# Antibody Fv variants against a Bacillota RNA-binding protein

The target was an RNA-binding protein from Bacillota, possibly a single domain of it.

Target sequence: MEVIKLRDEFIKLGQALKAANLVGSGVEAKMVIQDGEVLVNGEVCTQRGKKLYSGDTVTFADQTIKIEE

Starting Fv, numbered sequentially along each chain: VH: EVQLQQSGAELVRAGSSVKMSCKASGYTSTEYFMNWVKQRPGQGLEWIGYIFAELNRIKYNEKFKGKTTLTVDKSSSTAYMQLRSLTSEDSAVYFCARQDLDSEPQGMDYWGQGTTLTVSS VL: DIQMTQTTSSLSASLGDRVTISCRASQDIGDLLNWYQQKPDGTVKLLIYYADNLHSGVPSRFSGSGSGTDYSLTISNLEQEDIATYFCQQSYSGLRTFGGGTKLEIK

Modelled complex:
């Protein structure tokens, strides 16, 4: 399970997908999020600007990343 | 403001292929899903698949995988659907339906007029 | 695969009535539910997107509601032009599935 370390209080969902190299561009992040392909804490999230805090998980393309301080 | 104009009715023989088009007019962006939808006479709407124009990313309804090829020509704002190995079960009206990528999830807010396909034995 | 069920295939009502059309998903779809109107001439238009948002240009007598697995389209003050077939459609997880449709007739 890949871990994204927070630099600030939170990271936005689109930023998290890019930081984890799960998407190659902002357009791709927006597309897969709005297409309902991305789970936050096990549930579909369609908000690219969703704030992710320590303990949150993101699942896309059969990979799960965890957000940590 | 976006209008979708689909190609004309087709009468084709079983076993052949057909390629139909869907041309957008008005203001255009490449950040959209072009969906294709089948409707047999007297029946409901059935989603075939989409192509996301900006990235040429395609998703098919599993039922139509292998039957269908979706493409887009971004320079002419025209989407295409090819159906192969035609049978009488492919006789239907086929719609294109555009769904723009925006700040929140959207519906298919632009629909073509439909292309009627008749497959003869 | 997510299945979308509209148990009422046909519905008759009088002008001025309030009509409710139901749609059930086989699992929670996170409000990723749209409603479409197909007129007798075959023309299809979006009515409601994301469960309860009224699409631009759609009369305010149309409204959407529901969450999770159970969704509804309501038409208040039914008018002659509302004779049509109504379809729900889900877009959860990148796939699209239409319900079977509900044909509305004026008696």

All structures and outcomes here were computed, and no affinity was measured.

## VH p.Leu55Glu

The starting Fv served as the first parent, meaning the best design so far. Its VH Leu55, in CDR-H2, rested against target Glu28. With glutamate there, predicted binding was reduced. The new side chain touched target Val27, Glu28 and Met31, but placed its charge close to that of Glu28, and VH Tyr50 lost contact with Met31. Repulsion probably outweighed the added packing.

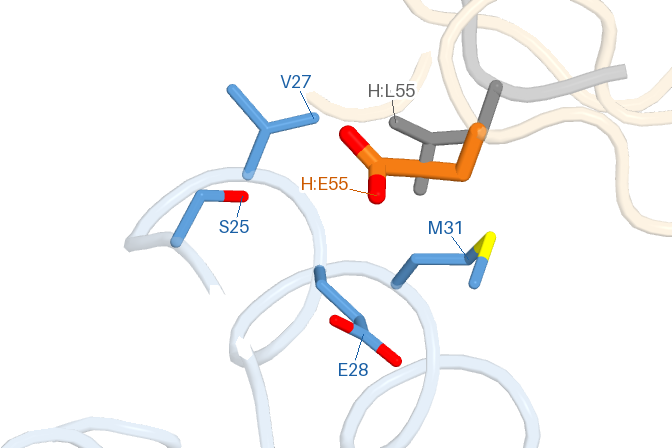
VH p.Leu55Glu near target Val27, Glu28 and Met31, with the old side chain gray, the new one orange and target residues blue. Dashes in these pictures mark polar contacts in a single prediction; the text follows the consensus of the predictions, so the two can differ.

## VH p.Leu55Arg

The same leucine beside target Glu28 became arginine. This variant ranked far worse and could not be placed reliably on the target. Opposite charges might have paired, but VH Arg57 already formed a salt bridge with Glu28, and a second arginine may have crowded it.

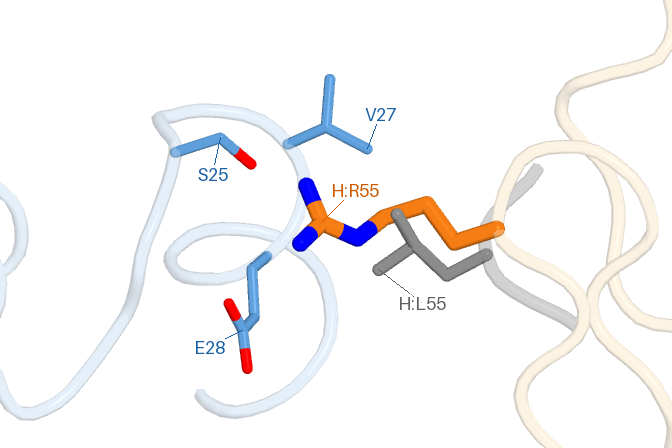
VH p.Leu55Arg overlaid on the parent's pose, with target Ser25, Val27 and Glu28.

## VH p.Leu55Ser

Small, polar serine replaced the leucine that lay against target Glu28. The modelled interface deteriorated sharply, again leaving the pose uncertain. No contacts could be interpreted, though the position may have needed leucine's nonpolar bulk.

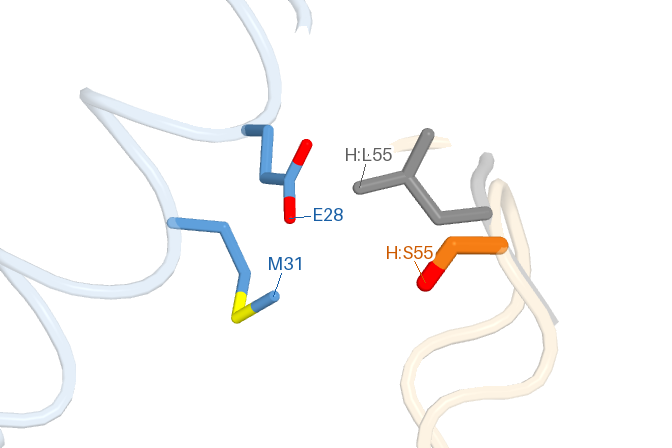
VH p.Leu55Ser with target Glu28 and Met31.

## VH p.Glu54Leu

VH Glu54, in CDR-H2, leaned on target Val27 and was changed to leucine. The edit was predicted to weaken binding. Leu54 only grazed Val27, and despite gains elsewhere, VH Glu31, Phe33 and Tyr50 lost packing against the target. A more hydrophobic residue apparently offered little when it did not settle against its partner.

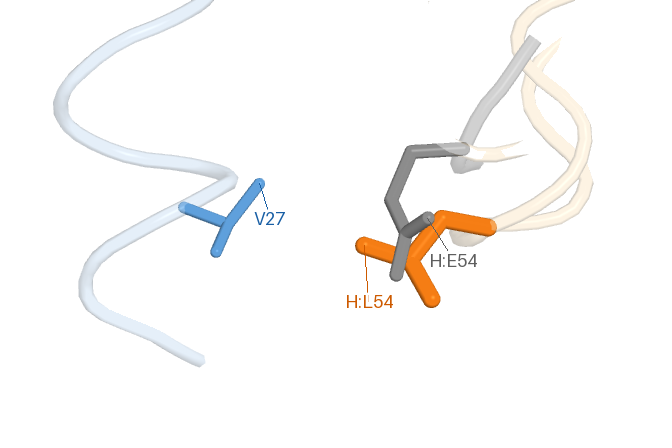
VH p.Glu54Leu with target Val27.

## VH p.Glu31Lys

This edit reversed the charge of VH Glu31, a CDR-H1 residue touching target Val27. Predicted binding was reduced. Lys31 found no lasting contact, and although CDR-H3 gained contacts with target Gln34, VH Tyr50 lost its hydrogen bond to target Asp35. Nearby target Lys30 may have repelled the new positive charge.

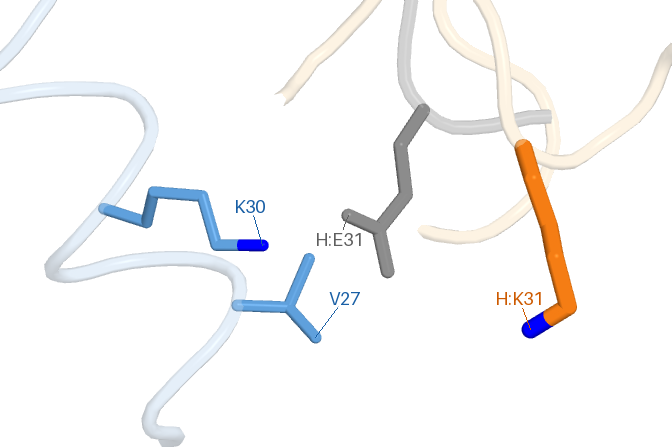
VH p.Glu31Lys with target Val27 and Lys30.

## VH p.Leu101Phe

In CDR-H3, VH Leu101 sat against Lys30, Met31 and Gln34 of the target helix. Replacing it with phenylalanine gave a variant that ranked worse. The ring reached Val27 and kept Lys30 and Met31 but left Gln34, while VH Glu31, Phe33 and Tyr50 lost packing. The larger side chain probably disturbed the fit of its neighbors.

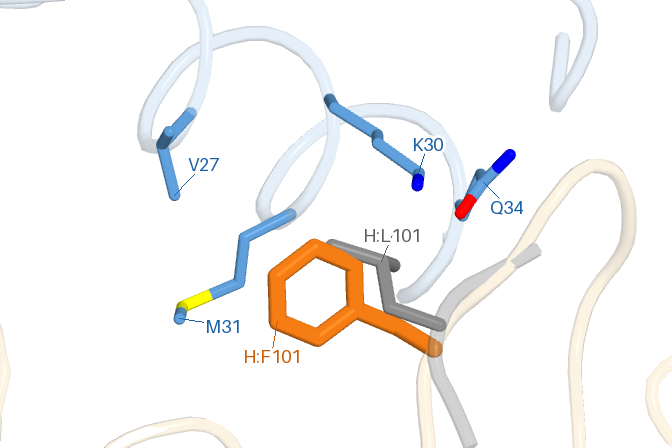
VH p.Leu101Phe with target Val27, Lys30, Met31 and Gln34.

## VH p.Asp102Asn

VH Asp102, also in CDR-H3, made a backbone hydrogen bond to target Gln34. With asparagine in its place, the modelled interface improved, and this variant became the parent. The bond remained and no other contact changed. Removing a negative charge opposite a largely acidic surface may have helped, but the contacts did not show why.

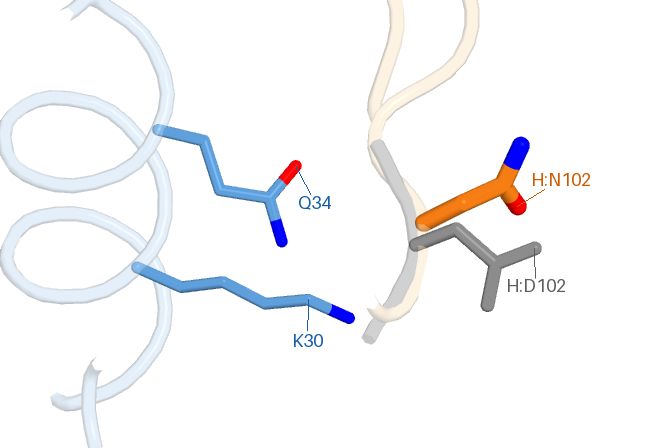
VH p.Asp102Asn with target Lys30 and Gln34.

## VH p.Leu55Phe

On the Asn102 parent, phenylalanine replaced VH Leu55 next to target Glu28. The change was predicted to weaken binding. Phe55 covered target Val27, Glu28 and Met31, but VH Phe52 came away from Val27 and VH Tyr50 from Met31. The ring seemed to compete with the aromatic residues already there.

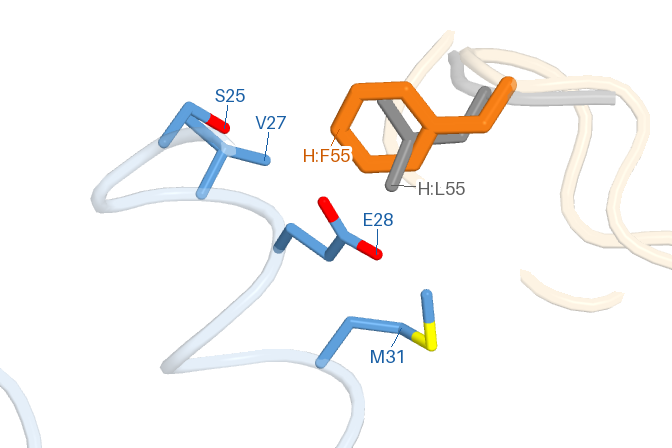
VH p.Leu55Phe with target Val27, Glu28 and Met31.

## VL p.Ser93Gly

VL Ser93, in CDR-L3, was hydrogen bonded backbone to backbone with target Gly36. It was changed to glycine. Predicted binding was improved, and the edit was carried forward alongside VH Asn102. The backbone bond survived, although VH Pro105 lost contact with target Thr46. Glycine's flexibility may have let the loop hold that bond with less strain.

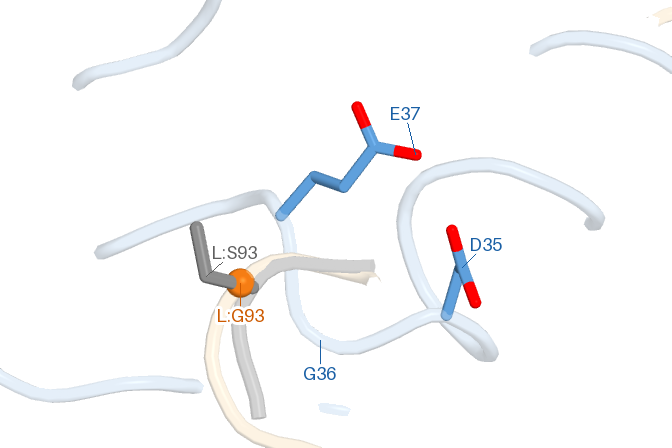
VL p.Ser93Gly with target Asp35, Gly36 and Glu37.

## VH p.Leu55Phe with VL Gly93

Phenylalanine again replaced the VH leucine touching target Glu28, now in the parent carrying VL Gly93. The variant ranked worse. As before, the ring spread over target Val27, Glu28 and Met31 at the expense of VH Tyr50 and Phe52. VH Glu31 also lost a salt bridge that it made with target Lys30 in this parent. The repeated pattern supported crowding as the cause.

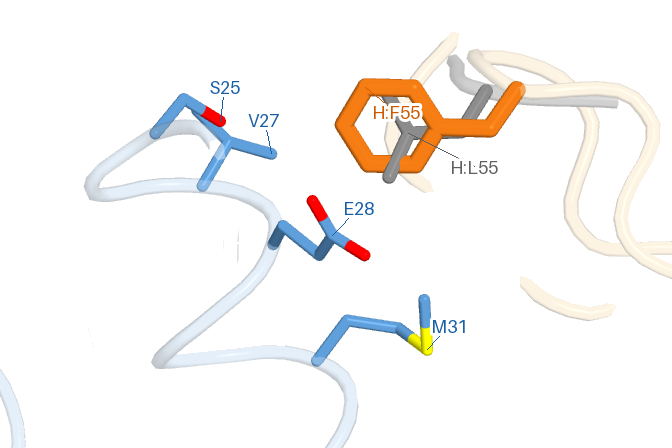
VH p.Leu55Phe in the VL Gly93 background, with target Val27, Glu28 and Met31.

## VH p.Phe33Tyr

This edit added a hydroxyl to VH Phe33, a CDR-H1 ring lying against target Met31 and Asp35. The modelled interface deteriorated. Tyr33 kept Met31 and hydrogen bonded to Asp35, but VH Tyr50 lost its own bond to Asp35 and its packing on both residues. The new donor apparently displaced an existing one, and hydrogen bonds gained by VL did not compensate.

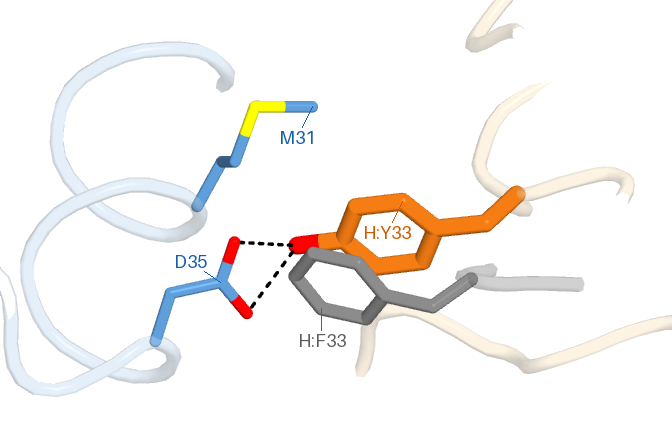
VH p.Phe33Tyr with target Met31 and Asp35.

## VH p.Phe52Val

VH Phe52, in CDR-H2, spanned target Val27 and Met31 and was shortened to valine. Predicted binding was greatly reduced. Val52 reached only Met31, which VH Tyr50 no longer touched. VH Glu54 and Leu55 picked up contacts on this patch, but probably could not replace the broad nonpolar face of the ring.

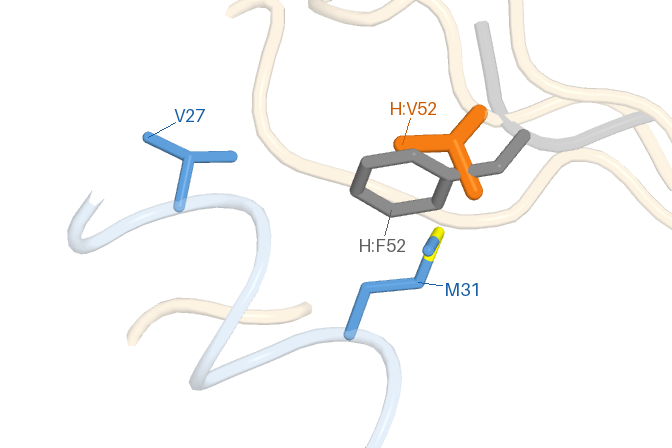
VH p.Phe52Val with target Val27 and Met31.

## VL p.Gly94Pro

The backbone of VL Gly94, in CDR-L3, formed a hydrogen bond with the backbone of target Asp35. Proline at this position ranked worse. It touched target Glu37, but the Asp35 bond disappeared, as did the one between VL Gly93 and target Gly36. Proline lacks an amide hydrogen and restricts the backbone, and either could have disrupted the pairing.

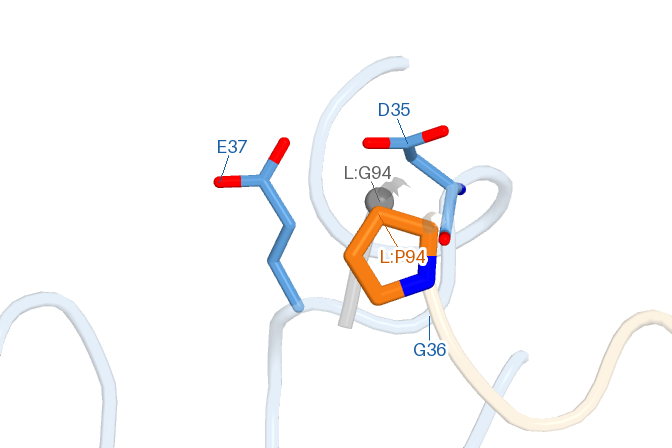
VL p.Gly94Pro with target Asp35, Gly36 and Glu37.

## VL p.Gly94Leu

Leucine, which retains the amide hydrogen, replaced the same glycine bonded to target Asp35. It was predicted to weaken binding. Leu94 rested on target Glu37, and the backbone bonds to Asp35 and Gly36 were again lost. VL Tyr92 gained a hydrogen bond to target Glu43, but the salt bridge from VH Arg57 to target Glu28 broke. Together with proline, this suggested that the close backbone approach left no room for a side chain.

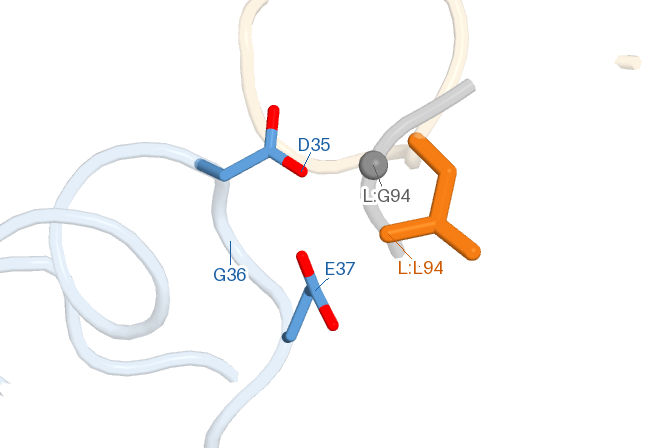
VL p.Gly94Leu with target Asp35, Gly36 and Glu37.

## VH p.Asp109Ala

VH Asp109, near the base of CDR-H3, had no persistent contact with the target and was changed to alanine. The modelled interface improved, making this variant the new parent. Ala109 also stayed clear of the target, while VH Pro105 regained its contact with target Thr46. The effect was presumably indirect, through loop shape or a lower negative charge.

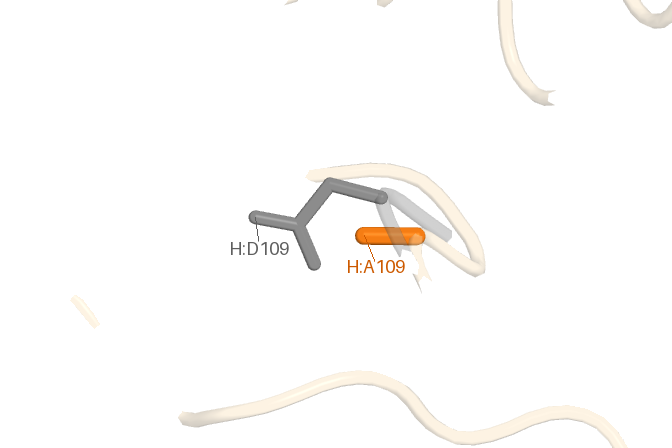
VH p.Asp109Ala, with no target residue near enough to be drawn.

## VH p.Tyr50Asp

VH Tyr50, in CDR-H2, lay against target Met31 and Asp35 and hydrogen bonded to the latter. Aspartate there reduced predicted binding. Asp50 made no stable target contact, and VH Lys59 switched its salt bridge from target Glu37 to Asp35. The short acidic side chain could probably neither fill the ring's space nor partner another aspartate.

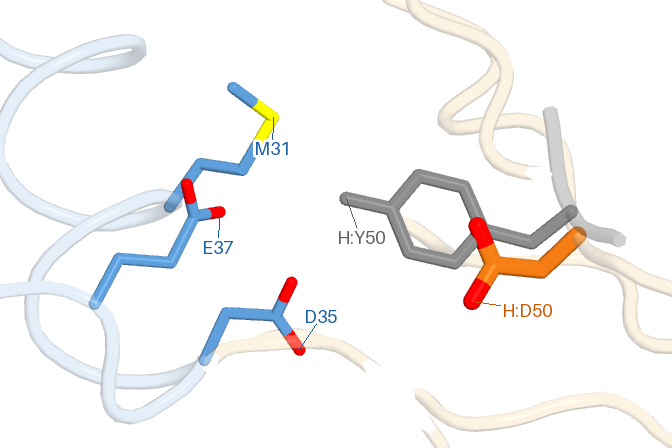
VH p.Tyr50Asp with target Met31, Asp35 and Glu37.

## VL p.Gly94Asp

VL Gly94, the backbone partner of target Asp35, was changed to aspartate. This variant ranked far worse. The backbone bond was lost, and the new carboxylate sat close to target Asp35 and Glu37. Charge repulsion likely added to the steric cost suggested by proline and leucine.

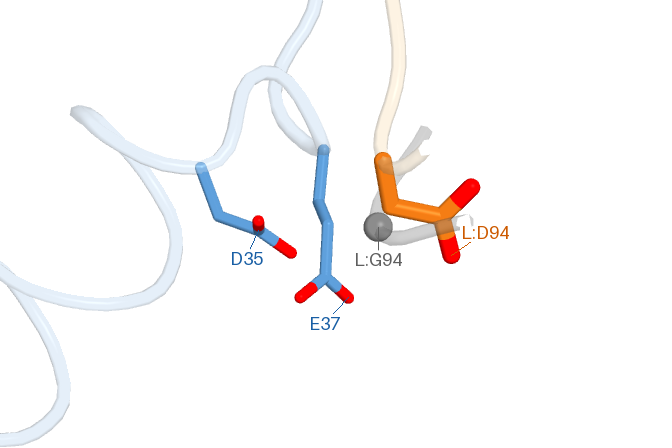
VL p.Gly94Asp with target Asp35 and Glu37.

## Final design

The best design combined VH p.Asp102Asn, VH p.Asp109Ala and VL p.Ser93Gly. It ranked far better than the starting Fv, and its interface was predicted with confidence.

Final sequence: VH: EVQLQQSGAELVRAGSSVKMSCKASGYTSTEYFMNWVKQRPGQGLEWIGYIFAELNRIKYNEKFKGKTTLTVDKSSSTAYMQLRSLTSEDSAVYFCARQDLNSEPQGMAYWGQGTTLTVSS VL: DIQMTQTTSSLSASLGDRVTISCRASQDIGDLLNWYQQKPDGTVKLLIYYADNLHSGVPSRFSGSGSGTDYSLTISNLEQEDIATYFCQQSYGGLRTFGGGTKLEIK

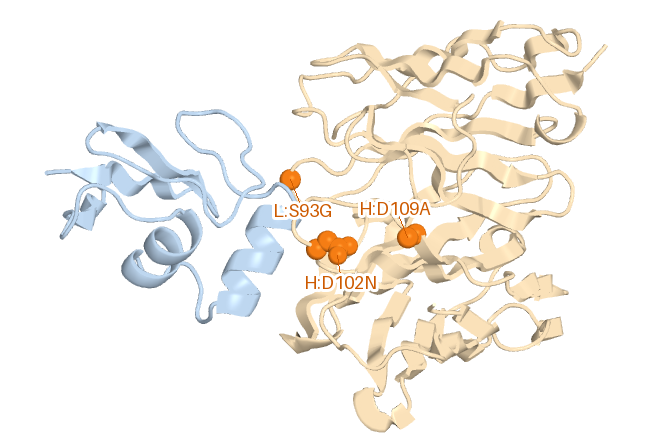
The final complex, with the target pale blue, the Fv pale orange and side chains that differ from the start as orange spheres.

## What the predictions favored

On the target helix, Val27 and Met31 called for closely fitted nonpolar cover. The predictions favored aromatic rings at VH 33, 50 and 52, with leucines at VH 55 and 101. Enlarging either leucine seemed to displace neighbors, while shrinking Phe52 or making Leu55 polar was costly. VH Glu54 suited the edge of this patch better than leucine.

The target's charges had complementary partners in the final model: Glu28 with VH Arg57, Glu37 with VH Lys59, Asp35 with VL Arg96, and Lys30 with VH Glu31. Asp35 also accepted a hydrogen bond from VH Tyr50, and a competing donor at VH 33 was disfavored.

The backbone of target Asp35 and Gly36 paired best with glycines at VL 94 and 93. Target Gln34 held a backbone hydrogen bond with VH 102, while VL Leu32, VL Tyr92 and VH Pro105 covered target Val44 and Thr46.

Overall, the predictions favored neutral residues over aspartate at VH 102 and 109, and disfavored new acids near target Glu28, Asp35 or Glu37. Making the Fv more positive was no general remedy, as VH Lys31 and Arg55 showed. The retained edits all trimmed a charge or a side chain while leaving the central contacts in place.